Exploring a nanobody interface with glutathione S-transferase

The surface we are looking at belongs to a glutathione S-transferase from Mycobacteriales. It is a patch of helices and loops where charged and hydrophobic side chains lie close together, and our binder, a nanobody, covers it mainly with CDR3. Nothing here has been measured at the bench: the structures and the effects on binding are all computed.

Here is the target: MDAPDTAIPNAHKLVHMCTRDEWDRARAAGDRRPESLEAEGFVHLSAPRQVHLPANRLFSGRDDVVLLWLDPELLGAPVKWEPGVPSDPESMRFPHLYGPLPTRAVVSVSAYRPGPDGSYPELSE

And here is the starting nanobody: AVQLQASGGGFVQPGGSLRLSCAASGFTYNLGLMGWFRQAPGKEREFVSYISWSGGTAYYADSVKGRFTISRDNSKNTVYLQMNSLRAEDTATYYCAKLNAYKAVINVESAVYWGQGTQVTVSS

Co-folded model of the target and the binder:
């Protein structure tokens, strides 16, 4: 059974992708500061329904990707839902965390693996 | 900050080959998605190719598929574009870019950082 079509207004479920090694380093440091924070001013997050898009672009062929499931109340910085490009459809806004990602906000870590066709699957919730 | 330096352009006859290089500095581990774009005189800048820093995912514009190959050498922090079977319509300034992968579509607006251009001229 698919999630309700109206779930996006309640899409407080946020994930961050990284490799297991990157997660281990973040745990030791207390936060994660990916290159995007300096380059773009924010950490890239995703809703579960959209995370396969960057995964298939960035992590094809890997088996060490994890999803960090986040509590928005513990992030400590604003999250803004913004389009990737002007031509993106309105439903394709991505959440941007305007600050480092504190490890205390990570409530669960799960492996994220390609399916049998080699592609990362869309997650339903 | 990330700095990108493109090089390897030049003059070549139709059917010839060139290899462009994009050297990157000012990053720690992973540049993520890197790409090539080009701009011909009087035209808008257009997408050519991208590759992930892992090298497992490459994508090409239809106009160059089968003739151009994007690759990387992480030990040299460099992305390459091997251009074979060059045609007059490939004449352009070529730019490398670091791209934002968190979008519906990858296009010129996906670029986070631009390198300086390198001129490719295909003429008899």
């Amino acid at each position: 059974m698919d999630a309700p079509d109206t779930a996006i207004p309640n899409a407080h479920k946020l994930v961050h992708m990284c490799t297991r090694d990157e997660w281990d380093r973040a745990r030791a440091a207390g936060d994660r500061r990916p290159e995007s924070l300096e380059a773009e001013g924010f950490v890239h997050l995703s809703a579960p329904r959209q995370v396969h898009l960057p995964a298939n672009r960035l992590f094809s062929g890997r088996d060490d990707v994890v999803l960090l499931w986040l509590d928005p109340e513990l992030l400590g910085a604003p999250v803004k839902w913004e389009p990737g490009v002007p031509s993106d459809p309105e439903s394709m806004r991505f959440p941007h965390l305007y600050g480092p990602l504190p490890t205390r906000a990570v409530v669960s870590v799960s492996a994220y693996r390609p399916g049998p066709d080699g592609s990362y699957p869309e997650l339903s919730e | 900050a990330v700095q990108l330096q493109a090089s390897g352009g030049g003059f070549v006859q139709p059917g010839g080959s060139l290899r462009l290089s994009c050297a990157a500095s000012g990053f720690t581990y992973n540049l993520g998605l890197m790409g090539w774009f080009r701009q011909a005189p009087g035209k808008e800048r257009e997408f050519v190719s991208y590759i992930s820093w892992s090298g497992g995912t490459a994508y090409y514009a239809d106009s160059v598929k089968g003739r151009f190959t994007i690759s990387r050498d992480n030990s040299k922090n460099t992305v390459y574009l091997q251009m074979n079977s060059l045609r007059a319509e490939d004449t352009a300034t070529y730019y490398c870019a670091k791209l934002n992968a968190y979008k519906a579509v990858i296009n010129v607006e996906s670029a986070v950082y631009w390198g300086q251009g390198t001129q490719v001229t295909v003429s008899s």

Numbering is sequential along each chain and follows no antibody scheme. Every change is made in the binder, and we compare each design with the best so far, the incumbent.

We begin with A104R, in CDR3, and the predicted interaction loses a great deal of strength against the starting design. The alanine rests against target D88 and M92, while its backbone hydrogen-bonds to target R57 and D88. With arginine, the model cannot place the binder reliably. The likely reading is that a backbone held this close leaves little room for a long side chain.

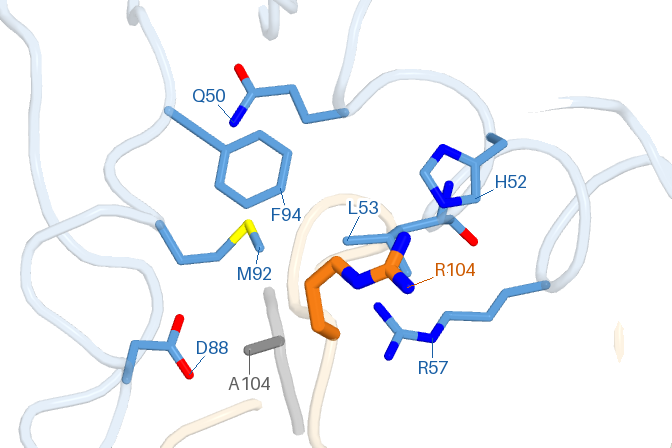
A104R is overlaid on the earlier pose, with the old side chain gray, the new one orange, and target residues including R57, D88 and M92 blue. Each close-up shows one of several predicted models, with close polar atoms joined by dashes; some don't hold up in repeat predictions, and the text doesn't count them.

If you make A101L, also in CDR3, predicted binding goes down sharply. This alanine nestles among target P54, R57 and L58, with a backbone hydrogen bond to that arginine. Leucine yields no trustworthy complex, which suggests the space is too tight for it.

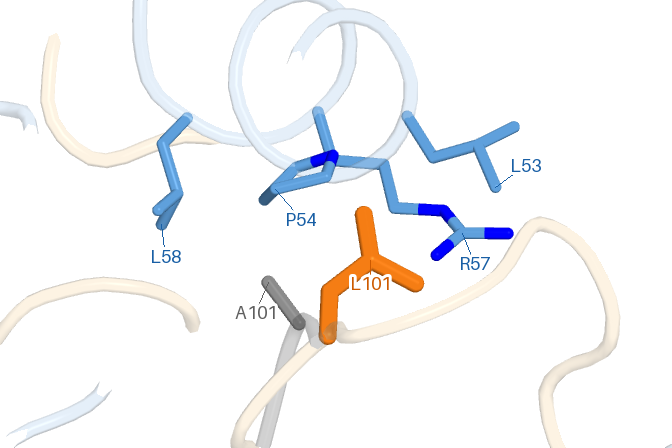
A101L is overlaid on the earlier pose beside target P54, R57 and L58.

Per the model, G32F in CDR1 lowers affinity. The glycine only grazes target L58, and with phenylalanine the binding geometry becomes uncertain. A large ring may crowd its neighbors or reshape the loop.

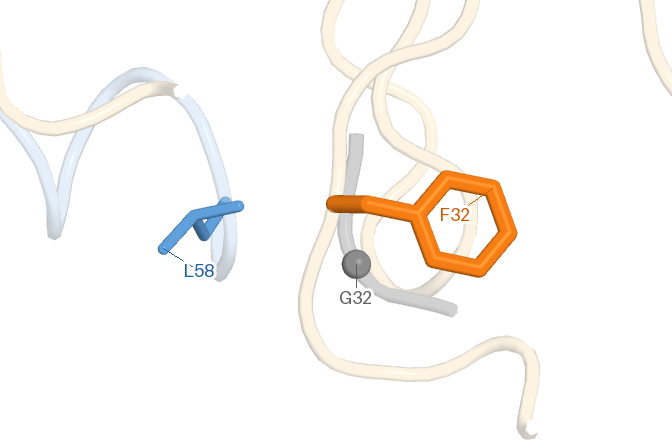
G32F is shown with target L58.

Back in CDR3, Y102T is predicted to make the nanobody bind far worse. The tyrosine lies against target M17, H44, P54, L58 and F94, a largely hydrophobic group that suits an aromatic ring. Threonine is presumably too short to span them, and no convincing arrangement emerges.

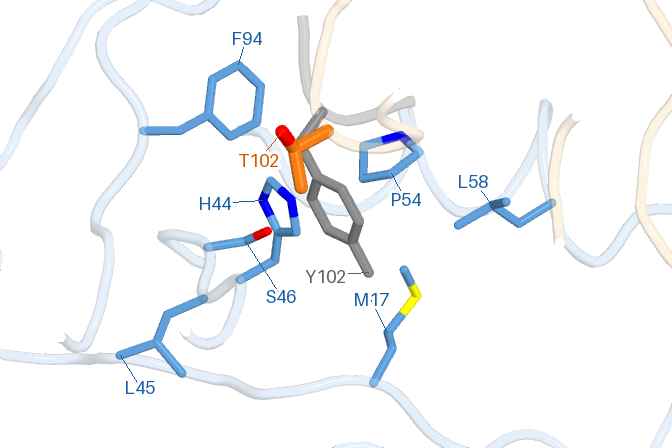
Y102T is overlaid on the earlier pose among target M17, H44, P54, L58 and F94.

For K103E, next door, computed affinity is higher than the incumbent's. Like lysine, glutamate leans on target G84 and V85 and bonds through its backbone to target R57. The hydrogen bond to target G84 goes, as do binder K98's salt bridge to target E35 and binder E109's contact with target P86. Meanwhile, binder Y113 gains a hydrogen bond to the backbone of target A39. Removing a positive charge near the target's arginine may be what helps. This design becomes the incumbent.

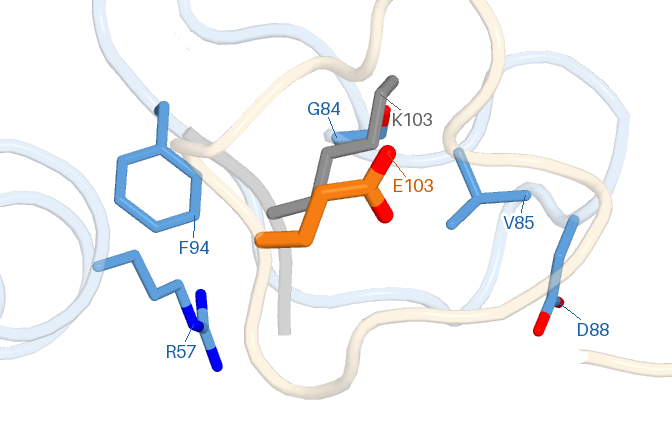
K103E is shown with target R57, G84 and V85.

With S52K, in CDR2, the modelled interaction is much weaker than the new incumbent's. Serine sits against target L58, whereas lysine leaves the binder without a dependable placement. A long, charged side chain is plausibly hard to accommodate beside that leucine.

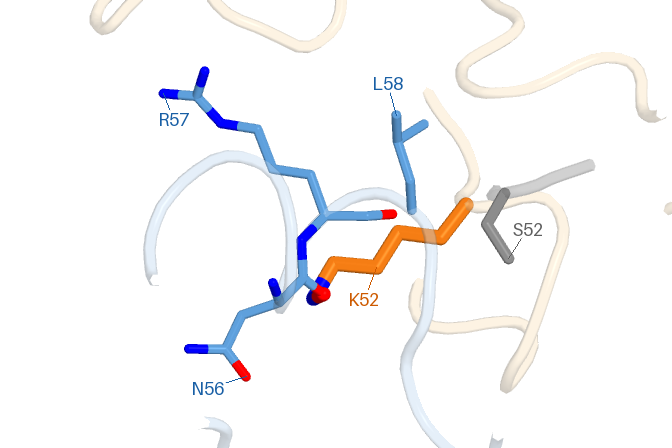
S52K is shown with target N56, R57 and L58.

If you make G26D in CDR1, expected binding goes down. Glycine brushes target E35, and aspartate finds no lasting partner. Binder Y29 now meets target E35, but binder Y113 loses both its packing and its hydrogen bond with target A39. Repulsion between the two acids could be shifting the nanobody.

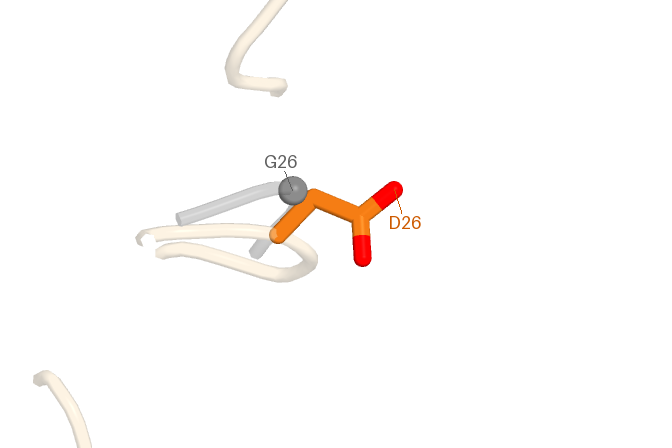
G26D is shown with the old binder overlaid on the new pose and no target residue near enough to draw.

According to the model, T28N, also in CDR1, greatly lowers affinity. Threonine makes only glancing contact with target E35, yet with asparagine the complex cannot be modelled with confidence. So faint a contact does not explain so large a loss.

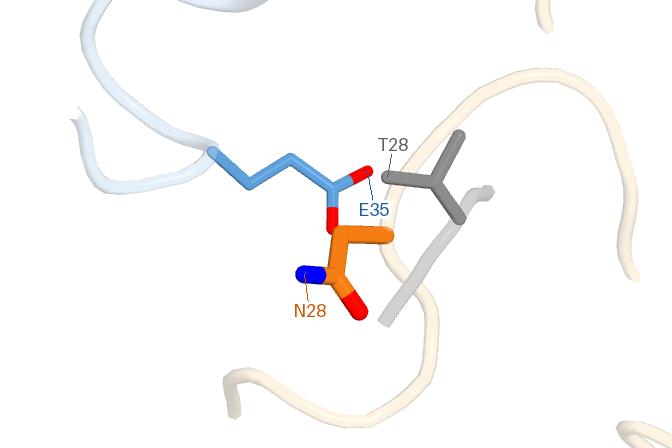
T28N is overlaid on the earlier pose beside target E35.

The prediction for E103D is that it makes the nanobody bind far worse. Glutamate reaches target G84 and V85, with its backbone bonded to target R57; aspartate gives no settled pose. The charge is the same and the side chain is one carbon shorter, so negative charge alone is apparently not enough.

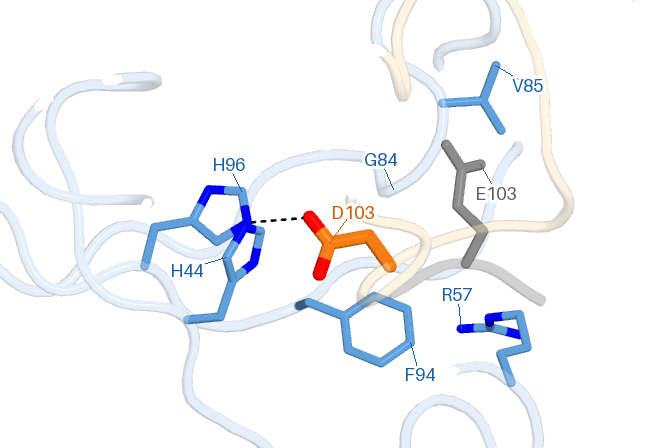
E103D is shown with target residues including R57, G84 and V85.

For Y102N, predicted affinity is far lower than the incumbent's. The ring here contacts target H44, P54, L58 and F94, and with asparagine the binder's position is unresolved. As with threonine, a small polar group seems a poor substitute for that broad surface.

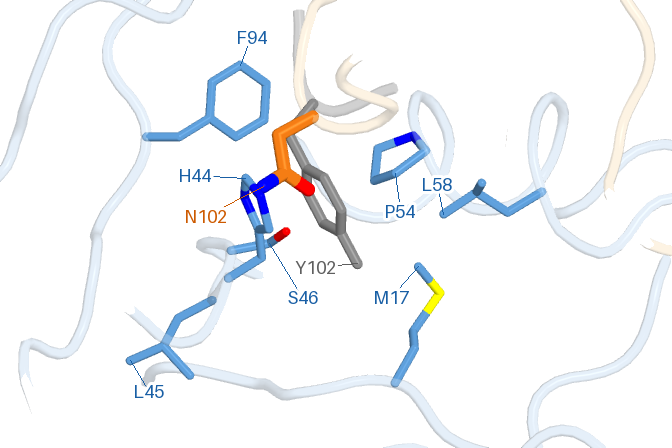
Y102N is overlaid on the earlier pose among target H44, P54, L58 and F94.

With E103T, the computed interaction gains a great deal of strength over the incumbent. Threonine keeps the packing against target G84 and V85 and the backbone bond to target R57, and adds a side-chain hydrogen bond to that arginine. Elsewhere, binder S52 bonds to the backbone of target L58, binder S54 meets target R62, and the backbone of binder A104 bonds to target D88. Binder Y102 loses touch with target F94, and binder Y113 gives up its bond to target A39. A compact side chain offering both a hydroxyl and a methyl may seat the loop better than lysine or either acid. We carry T103 forward.

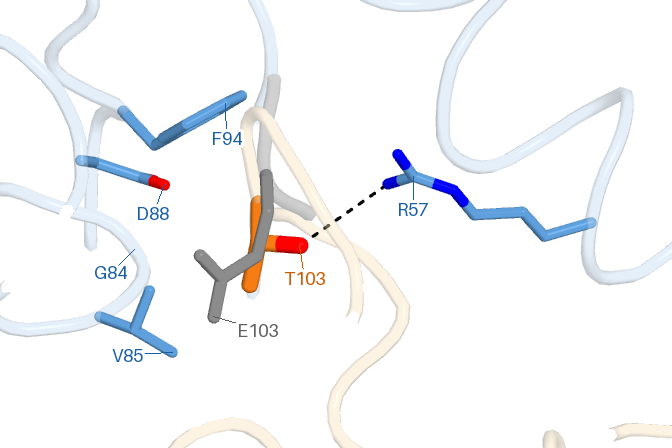
E103T is shown with target R57, G84, V85 and D88.

If you make I106M in CDR3, predicted binding stays about where it is. Both side chains lie against target R57, and binder S54 picks up a contact with target F59. Either hydrophobic residue appears to serve, and the incumbent keeps its isoleucine.

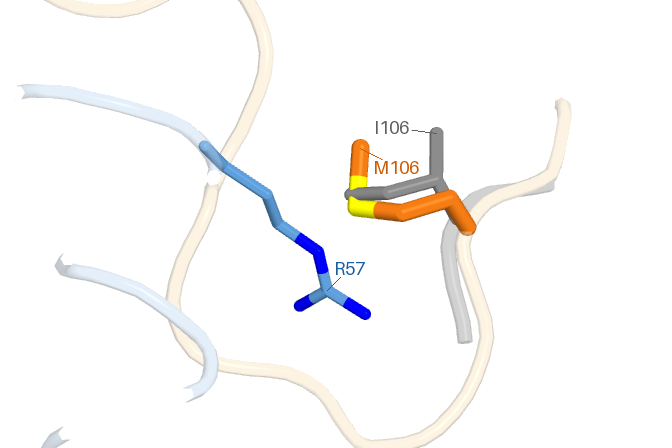
I106M is shown with target R57.

Per the model, S110L in CDR3 reduces affinity. Leucine, like serine, hardly reaches target V85. Binder S54 trades its contact with target R62 for a hydrogen bond to the backbone of target S60, while binder S52 and A104 lose their bonds to target L58 and R57, respectively. The extra bulk seems to disturb the wider interface without adding local packing.

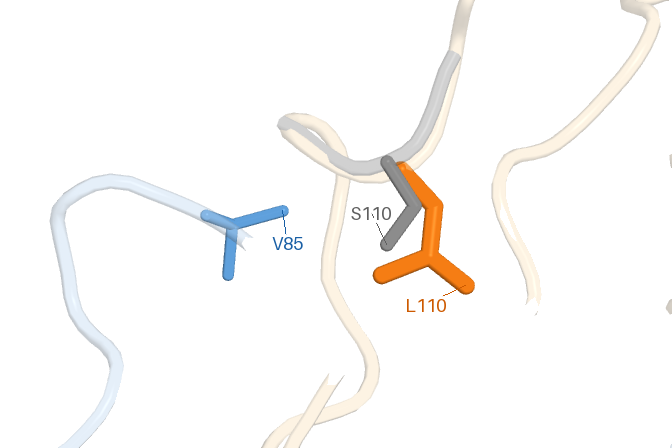
S110L is shown with target V85.

In CDR2, G55H is expected to leave the nanobody binding much as before. Glycine skims target L58 and S60. Histidine settles against target S60 and G61, hydrogen-bonding to the latter's backbone, and binder T57 gains packing against target S60. The added contacts bring no clear benefit, so the incumbent stands.

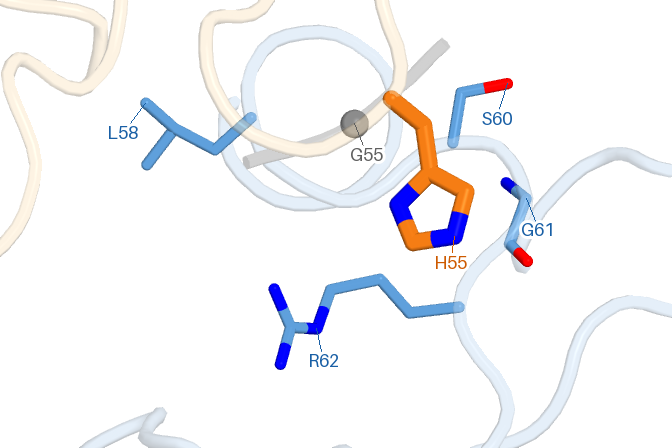
G55H is shown with target L58, S60, G61 and R62.

For G32S, modelled affinity is lower than the incumbent's. Serine grazes target L58 just as glycine does, but binder S52 loses its hydrogen bond to that leucine's backbone. Together with the phenylalanine result, this suggests the position needs glycine's small size or backbone freedom.

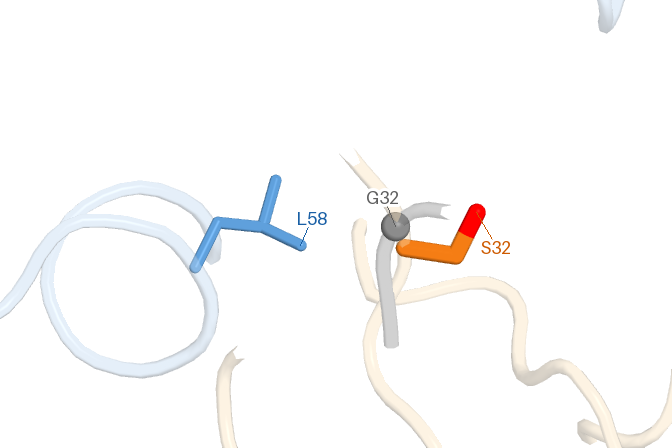
G32S is shown with target L58.

With A101D, the predicted interaction loses strength against the incumbent. Aspartate keeps alanine's contacts with target R57 and L58 but loses target P54. Binder Y29, N30 and W53 make new contacts, while binder S52 lets go of target L58 and binder S54 stops packing against target R62. As with leucine, a larger residue seems to fit poorly, and burying a charge may carry its own cost.

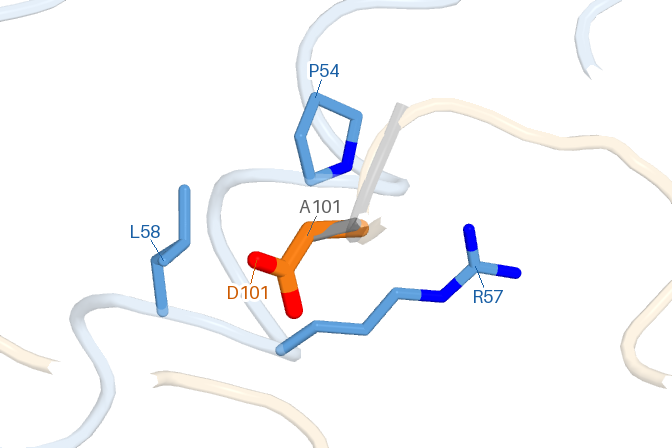
A101D is shown with target P54, R57 and L58.

The best design overall therefore differs from the start only by K103T, reached by way of glutamate. It is predicted to bind far better, and its interface is modelled with confidence.

Here is its sequence: AVQLQASGGGFVQPGGSLRLSCAASGFTYNLGLMGWFRQAPGKEREFVSYISWSGGTAYYADSVKGRFTISRDNSKNTVYLQMNSLRAEDTATYYCAKLNAYTAVINVESAVYWGQGTQVTVSS

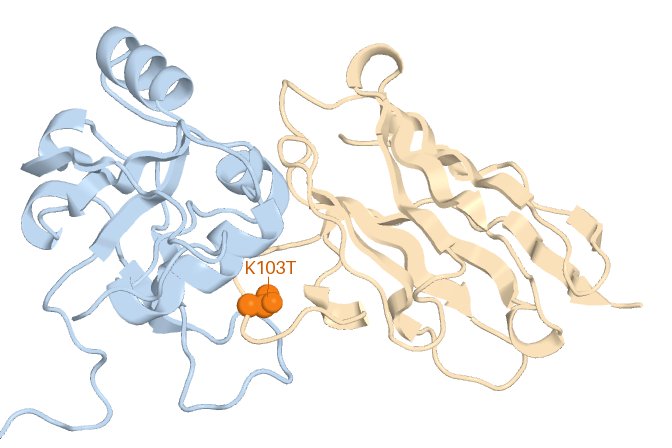
The whole final complex shows the target in pale blue, the binder in pale orange, and the side chain introduced by K103T as orange spheres.

So what does this target want? The predictions favor a binder built around target R57 and L58. Binder A101, T103 and A104 hold the arginine through backbone hydrogen bonds, while binder L33 and I106 lie against it. In CDR3, the preference is for small alanines at 101 and 104, the aromatic tyrosine at 102, threonine at 103 to both bond and pack, and a hydrophobic residue at 106, where methionine also serves. Beside target L58, the predictions favor keeping binder G32 and S52 small, though binder position 55 tolerates histidine. They also favor keeping binder T28, which hydrogen-bonds to target E35 in the final model.

What they disfavor in the binder is bulk at the snug positions, small polar replacements for Y102, aspartate at 26, 101 or 103, and leucine at 110. On this surface, close fit appears to count for more than extra contacts.